Q: The target is Arabidopsis thaliana probable plastid-lipid-associated protein 11, chloroplastic (PAP11).

Target sequence: CSIFANPAQRAKRKLLELISEEDRGLRTQKDPKKRDEIVNAIESMTVIGRSSITTDDSLSATWRLLWTTEKEQLFIIEKAGLFGTTAGDVLQVIDVNKRILNNVITFPPDGVFFVRSDIDIASPQRVNFRFNSAVLRGKNWELPLPPFGKGWFENVYMDGEIRVAKDIRGDYLIVDRAPYNWTESFV

Starting minibinder: DPLEELWKALEALERLARALKLDPESPEAYLELAKALLRLAKALARLAVEEDRAGNYQEALLLYFQAIWALFRALFELELALEQETDPSRREQLERLIKELEDKIREYLERARQLEEKLS

In silico complex, binder last:
């Protein structure tokens, strides 16, 4: 009963339930009421995670997208069908010690789009990033693309399973730790 | 000259992207960026045709993918413009342009597929 689930675990479970059928955010884009419910649940996680350090070595991981409000990422996922494919796992690959972040969108069986970024830790919860290159790769070809952009995100909650972040544009990101490691050489 | 057109399009893209940071989130700004990206895509496609005619199929293929990328970026900017636009007449114009860009993406993808067959 209640002795097996503390308030933090209940808030986390509620958040994960709210996002579970939102198709990584595609359904949420046209449902402001659902978006408000999820944002309110994120605020509960923010309170729980307040004062924690979310930029230590445990941030280094392959993170897999569960839900986002970021329009460009959702647009790419939504329009994959125009290219005859579907978006697979969408990843953030972070290595704090090497100061790198790769944003990755996979397009099985052989496609991948990724953006390489440099990062620096700005505060206990905030990471600055700057895009430095982008690549679109298929089975037998690779196309470098012009990168641009910089910003920050704050990990307002992080544990052994999930991470919840807010960025400079006011967008939200919820990810879990992938059961695998992704590298540029694994395509 | 396709190379000069490409250079001009890249410069226009950079200026418009910078303007969006100074005067963001208007339908007009998004539309102007989309138009620049469309011009870039057309220049890249013309270069791709030249390489195809010269038998340089790998070069042509990569140029088509660059054109498709520019069209895809233009499509994104038009969706942002449409999201902000409230005038029914302007919304209809944006929707027509979105359809045109989707059709052009499909056209260039078919050209790219044909080139891949030549390379296999």
């Amino acid at each position: 009963c209640s002795i097996f689930a503390n308030p933090a675990q209940r808030a986390k479970r509620k958040l994960l339930e709210l996002i579970s059928e939102e198709d990584r955010g595609l359904r949420t884009q046209k449902d402001p009421k659902k978006r408000d419910e999820i944002v309110n649940a994120i605020e509960s996680m923010t309170v729980i995670g307040r004062s924690s350090i979310t930029t230590d070595d445990s941030l280094s991981a392959t993170w897999r997208l569960l839900w986002t409000t970021e329009k460009e990422q959702l647009f790419i996922i939504e329009k994959a069908g125009l290219f005859g494919t579907t978006a697979g796992d969408v990843l953030q690959v972070i290595d704090v010690n090497k100061r790198i972040l790769n944003n990755v969108i996979t397009f099985p069986p052989d496609g991948v789009f990724f953006v390489r970024s440099d990062i620096d830790i700005a505060s206990p919860q905030r990471v600055n990033f700057r895009f430095n290159s982008a690549v679109l790769r298929g089975k037998n070809w690779e196309l470098p693309l012009p990168p641009f952009g910089k910003g920050w995100f704050e990990n307002v909650y992080m544990d052994g399973e999930i991470r919840v972040a807010k960025d400079i544009r006011g967008d939200y990101l919820i990810v879990d730790r992938a059961p695998y490691n992704w590298t540029e050489s694994f395509v | 000259d396709p190379l000069e057109e490409l250079w001009k399009a890249l410069e226009a893209l950079e200026r418009l992207a910078r303007a969006l940071k100074l005067d963001p989130e208007s339908p007009e700004a998004y539309l102007e960026l989309a138009k620049a990206l469309l011009r870039l895509a057309k220049a890249l496609a013309r270069l791709a045709v030249e390489e195809d005619r010269a038998g340089n199929y790998q070069e042509a293929l990569l140029l088509y993918f660059q054109a498709i990328w520019a069209l895809f970026r233009a499509l994104f900017e038009l969706e942002l413009a449409l999201e902000q636009e409230t005038d029914p007449s302007r919304r209809e114009q944006l929707e027509r342009l979105i359809k045109e860009l989707e059709d052009k993406i499909r056209e260039y993808l078919e050209r790219a597929r044909q080139l891949e067959e030549k390379l296999s």

A: All structures and binding effects here are model predictions, so experiments might show something different.

Q: Does a variant with phenylalanine in place of Leu3, leucine in place of Trp7 and tryptophan in place of Leu10 retain less affinity than the starting binder?

A: Yes, slightly less is predicted. None of these first-helix positions has a steady target contact beforehand. Trp10 now reaches target Pro146, but the set brings no net benefit, and the start remains the running best.

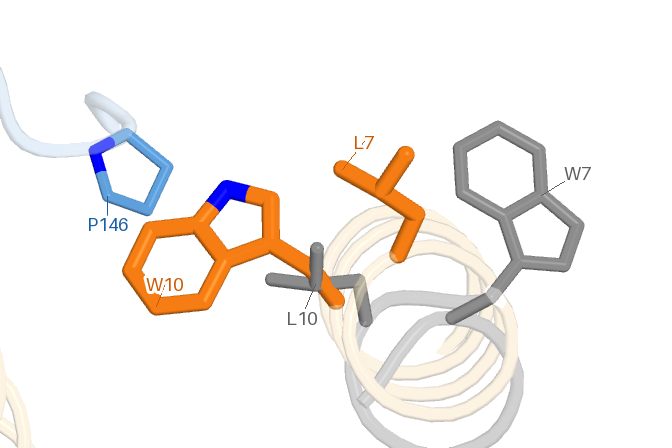
Leucine in place of Trp7 and tryptophan in place of Leu10, with old side chains overlaid in gray, new ones in orange and target Pro146 in blue. Throughout, dashed lines are the polar contacts of just the one model drawn; some don't hold up in repeat predictions, and the text doesn't count them.

Q: If the running best acquires tyrosine in place of Trp7, arginine in place of Glu11 and tyrosine in place of Glu14, which way does binding move?

A: Slightly downward, by prediction, so the edits are dropped. These positions make no lasting target contact before or after, leaving the dip unexplained.

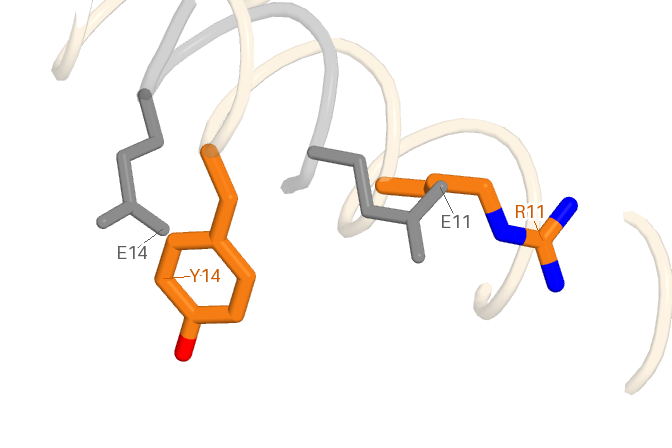
Tyrosine in place of Glu14 and arginine in place of Glu11.

Q: Predict how leucine in place of Ala9, phenylalanine in place of Leu16 and alanine in place of Leu33 affect complex formation.

A: It is probably disfavoured in the prediction, and the running best stands. None of these residues engages the target, yet binder Ile105 and Arg106 lose their packing against target Leu82. Changes in the first two helices may shift the fourth.

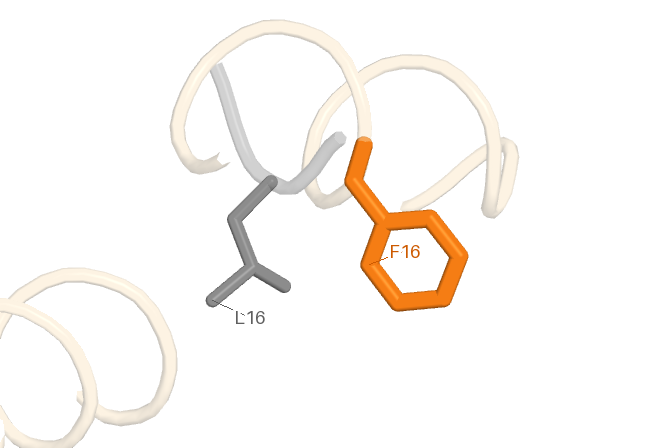
Phenylalanine in place of Leu16, with the old binder overlaid.

Q: I'm considering ordering methionine in place of Phe72. Is binding better or worse?

A: Neither; predicted binding is about the same, so Phe72 stays. From the third helix, its ring lies against target Phe75, Ile76, Lys79 and Phe83. Methionine, also hydrophobic, keeps all but Ile76. Elsewhere, binder Leu61 gains target Trp141 while fourth-helix packing on target Leu82 is lost, among shifts that may cancel out.

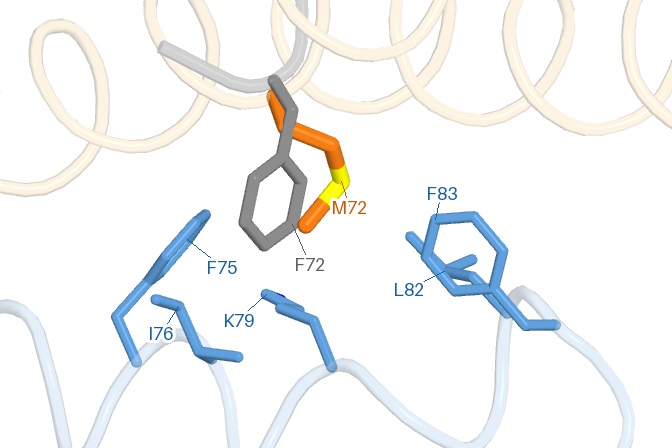
Methionine in place of Phe72, with target Phe75, Ile76, Lys79, Leu82 and Phe83.

Q: Does the variant with tyrosine in place of Arg113 retain less affinity?

A: No, it is predicted to hold more and becomes the running best. Arginine at this fourth-helix position has no steady partner, whereas tyrosine hydrogen-bonds to the backbone of target Phe83. Binder Leu61 and Leu62 also settle against target Trp141, and binder Glu116 bonds to the backbone of target Lys139. The stiffer side chain may help seat this end of the binder.

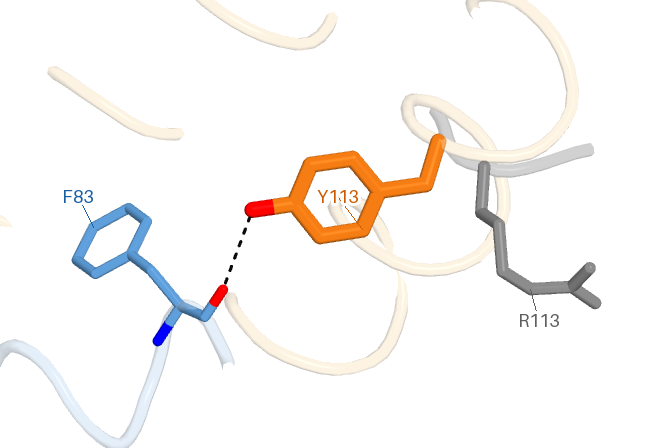
Tyrosine in place of Arg113, with target Phe83.

Q: Suppose the running best acquires phenylalanine in place of Glu79. Where does binding go?

A: Downward, the prediction says, so Glu79 stays. Both side chains touch target Phe75, but the ring can only rest against target Lys79, where glutamate forms a salt bridge. Binder Glu102 loses its bridge to that lysine too, and leaving the charge unpaired plausibly costs more than new packing repays.

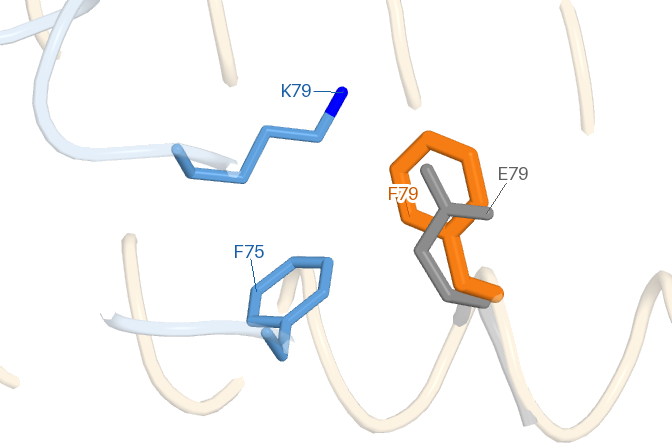
Phenylalanine in place of Glu79, with target Phe75 and Lys79.

Q: What do you predict for complex formation with methionine in place of Ile68?

A: It is predicted to be essentially unaffected, and Ile68 is kept. Either residue packs from the third helix against target Phe83, suggesting that this spot accepts more than one hydrophobic shape.

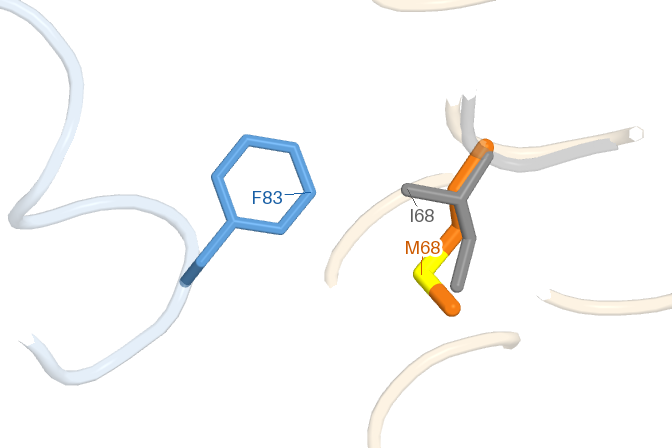
Methionine in place of Ile68, with target Phe83.

Q: If I order glutamate in place of Leu3, glutamate in place of Trp7 and arginine in place of Tyr113, should I expect better or worse binding?

A: Worse; predicted binding drops, and the variant is set aside. In the running best, Trp7 lies against target Leu145 and Pro146. Glutamate loses that packing, arginine gives up the bond to target Phe83, and position 3 has no partner either way. Either loss could matter, but they cannot be separated here.

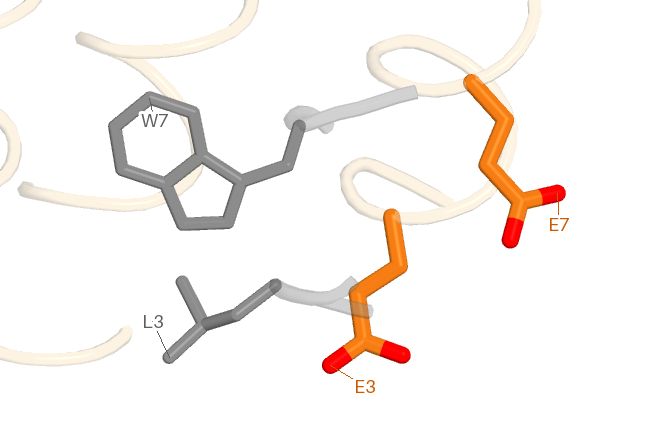
Glutamate in place of both Trp7 and Leu3, with the old binder overlaid.

Q: Does glutamate in place of Lys21 leave less affinity than the running best has?

A: No, slightly more is predicted, making this the running best. The first-helix lysine has no stable contact, while glutamate forms a salt bridge with target Arg169. It also sits near the like-charged target Glu72, which may limit the gain.

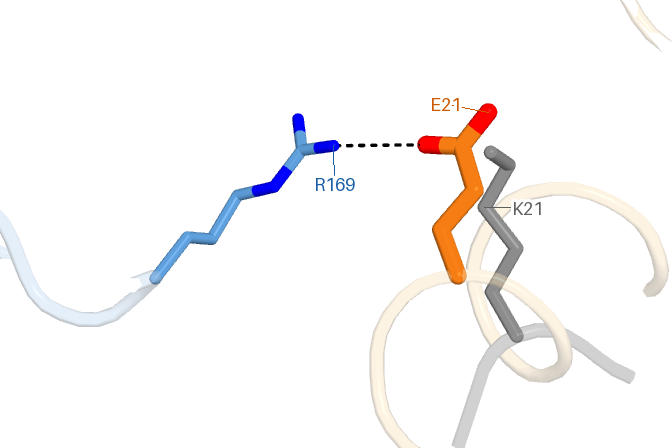
Glutamate in place of Lys21, with target Arg169.

Q: With leucine in place of Ala17 and alanine in place of Leu47, which direction would binding move?

A: Probably nowhere; the prediction stays about flat, and neither edit is kept. These positions, in the first and second helices, have no steady hold on the target in either form.

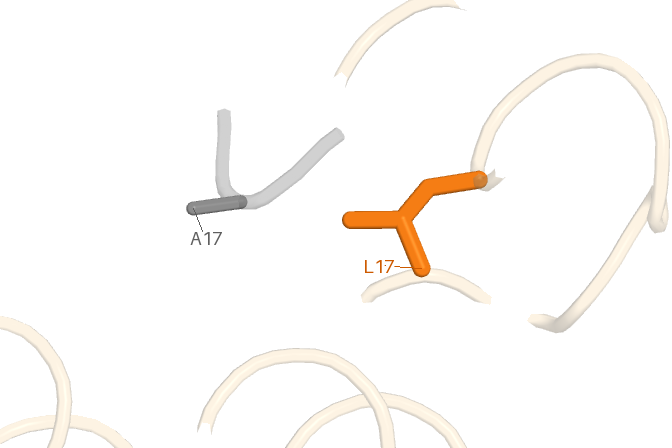
Leucine in place of Ala17, with the old binder overlaid.

Q: Predict the effect of tyrosine in place of Ala70 on complex formation.

A: It is expected to change little, so Ala70 remains. Tyrosine reaches from the third helix to target Pro146, which alanine does not, but the added packing brings no evident benefit.

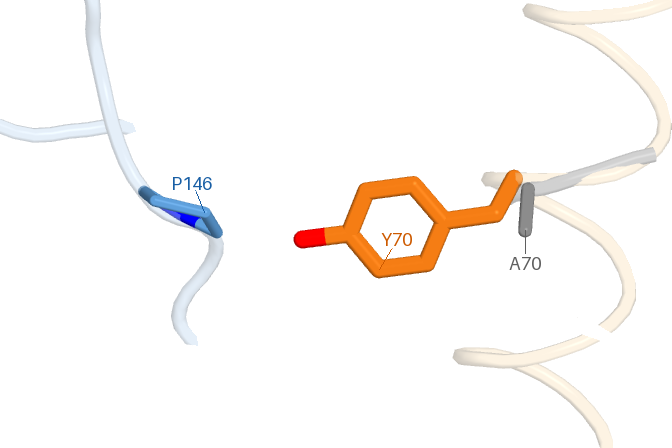
Tyrosine in place of Ala70, with target Pro146.

Q: I might order tyrosine in place of Arg18, alanine in place of Leu40 and methionine in place of Leu109. Better or worse?

A: Slightly better in predicted binding, and all three join the running best. Removing Arg18 sacrifices a salt bridge with target Glu72 but takes a positive charge away from target Arg169. Tyr18 and position 40 have no steady contacts, and Met109 meets target Phe83 as leucine does. Binder Ala17 and Arg73 also gain packing on target Phe148. Less repulsion or better seating could contribute, but no single edit can be credited.

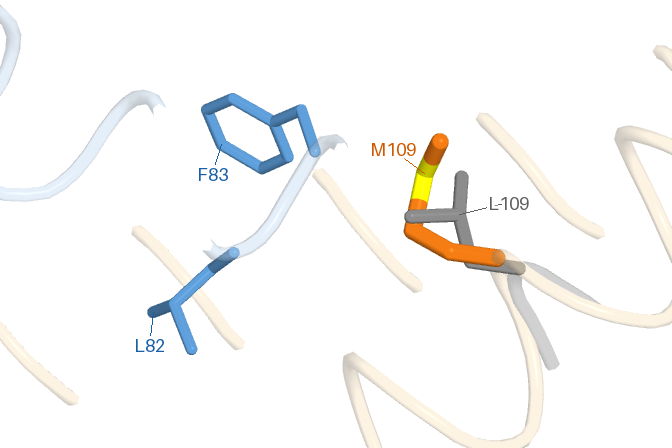
Methionine in place of Leu109, with target Leu82 and Phe83.

Q: Does a variant with arginine in place of Leu62, lysine in place of Phe65 and aspartate in place of Trp69 retain less affinity?

A: Yes, far less is predicted, and it is discarded. The original third-helix residues together cover target Leu136, Trp141, Leu143 and Leu145. With the edits, the binder cannot be placed reliably, so its new contacts are unknown. Burying charges against this hydrophobic patch is probably too costly.

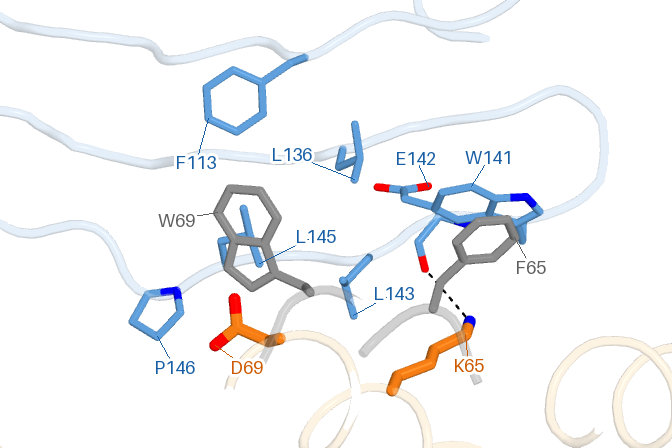
Aspartate in place of Trp69 and lysine in place of Phe65, with target residues including Leu136, Trp141, Leu143 and Leu145.

Q: If the running best acquires methionine in place of Leu75, which way does binding move?

A: It is predicted to stay about level, so Leu75 is retained. Methionine keeps the contact with target Phe75 and adds target Leu82, but binder Glu102 loses that same leucine and other packing slips, suggesting an even trade.

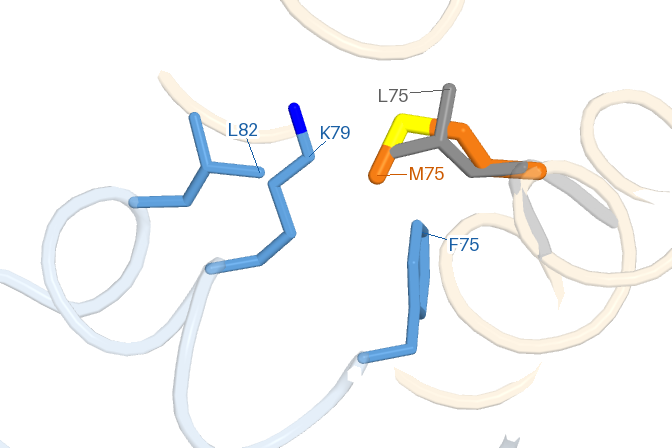
Methionine in place of Leu75, with target Phe75, Lys79 and Leu82.

Q: Which design is best overall?

A: The one carrying tyrosine in place of Arg18, glutamate in place of Lys21, alanine in place of Leu40, methionine in place of Leu109 and tyrosine in place of Arg113. It is predicted to bind far better than the start, with a confidently modelled interface.

Final sequence: DPLEELWKALEALERLAYALELDPESPEAYLELAKALLRAAKALARLAVEEDRAGNYQEALLLYFQAIWALFRALFELELALEQETDPSRREQLERLIKELEDKIREYMERAYQLEEKLS

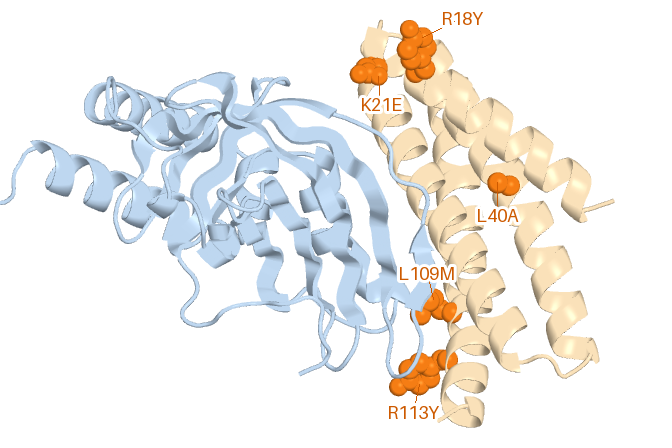
The final complex, with the target pale blue, the binder pale orange and side chains that differ from the start as orange spheres.

Q: What does this target want from a binder?

A: The predictions favour hydrophobic cover over two patches, mostly from the binder's third helix. Binder Leu61, Leu62, Phe65 and Trp69 cover target Leu136, Trp141, Leu143 and Leu145. Binder Ile68, Phe72, Leu75, Phe76, Ile105 and Met109 cover the helical patch around target Phe75, Leu82 and Phe83. Methionine is tolerated at binder position 68, 72 or 75, without improvement.

Around those patches, they favour complementary polar groups: binder Glu83 pairs with target Lys71, binder Glu102 with target Lys79, and binder Glu116 hydrogen-bonds to target Lys139 and Trp141. Binder Tyr113 and, slightly, Glu21 each help as single edits, although their initial contacts do not persist in the final model, where Tyr113 has no steady partner and Glu21 rests against target Lys150.

The predictions argue against charging binder positions 62, 65 and 69 together, or putting phenylalanine in place of Glu79. Extra aromatic bulk toward target Pro146 shows no benefit. They favour keeping both hydrophobic patches covered and refining the polar contacts at their edges.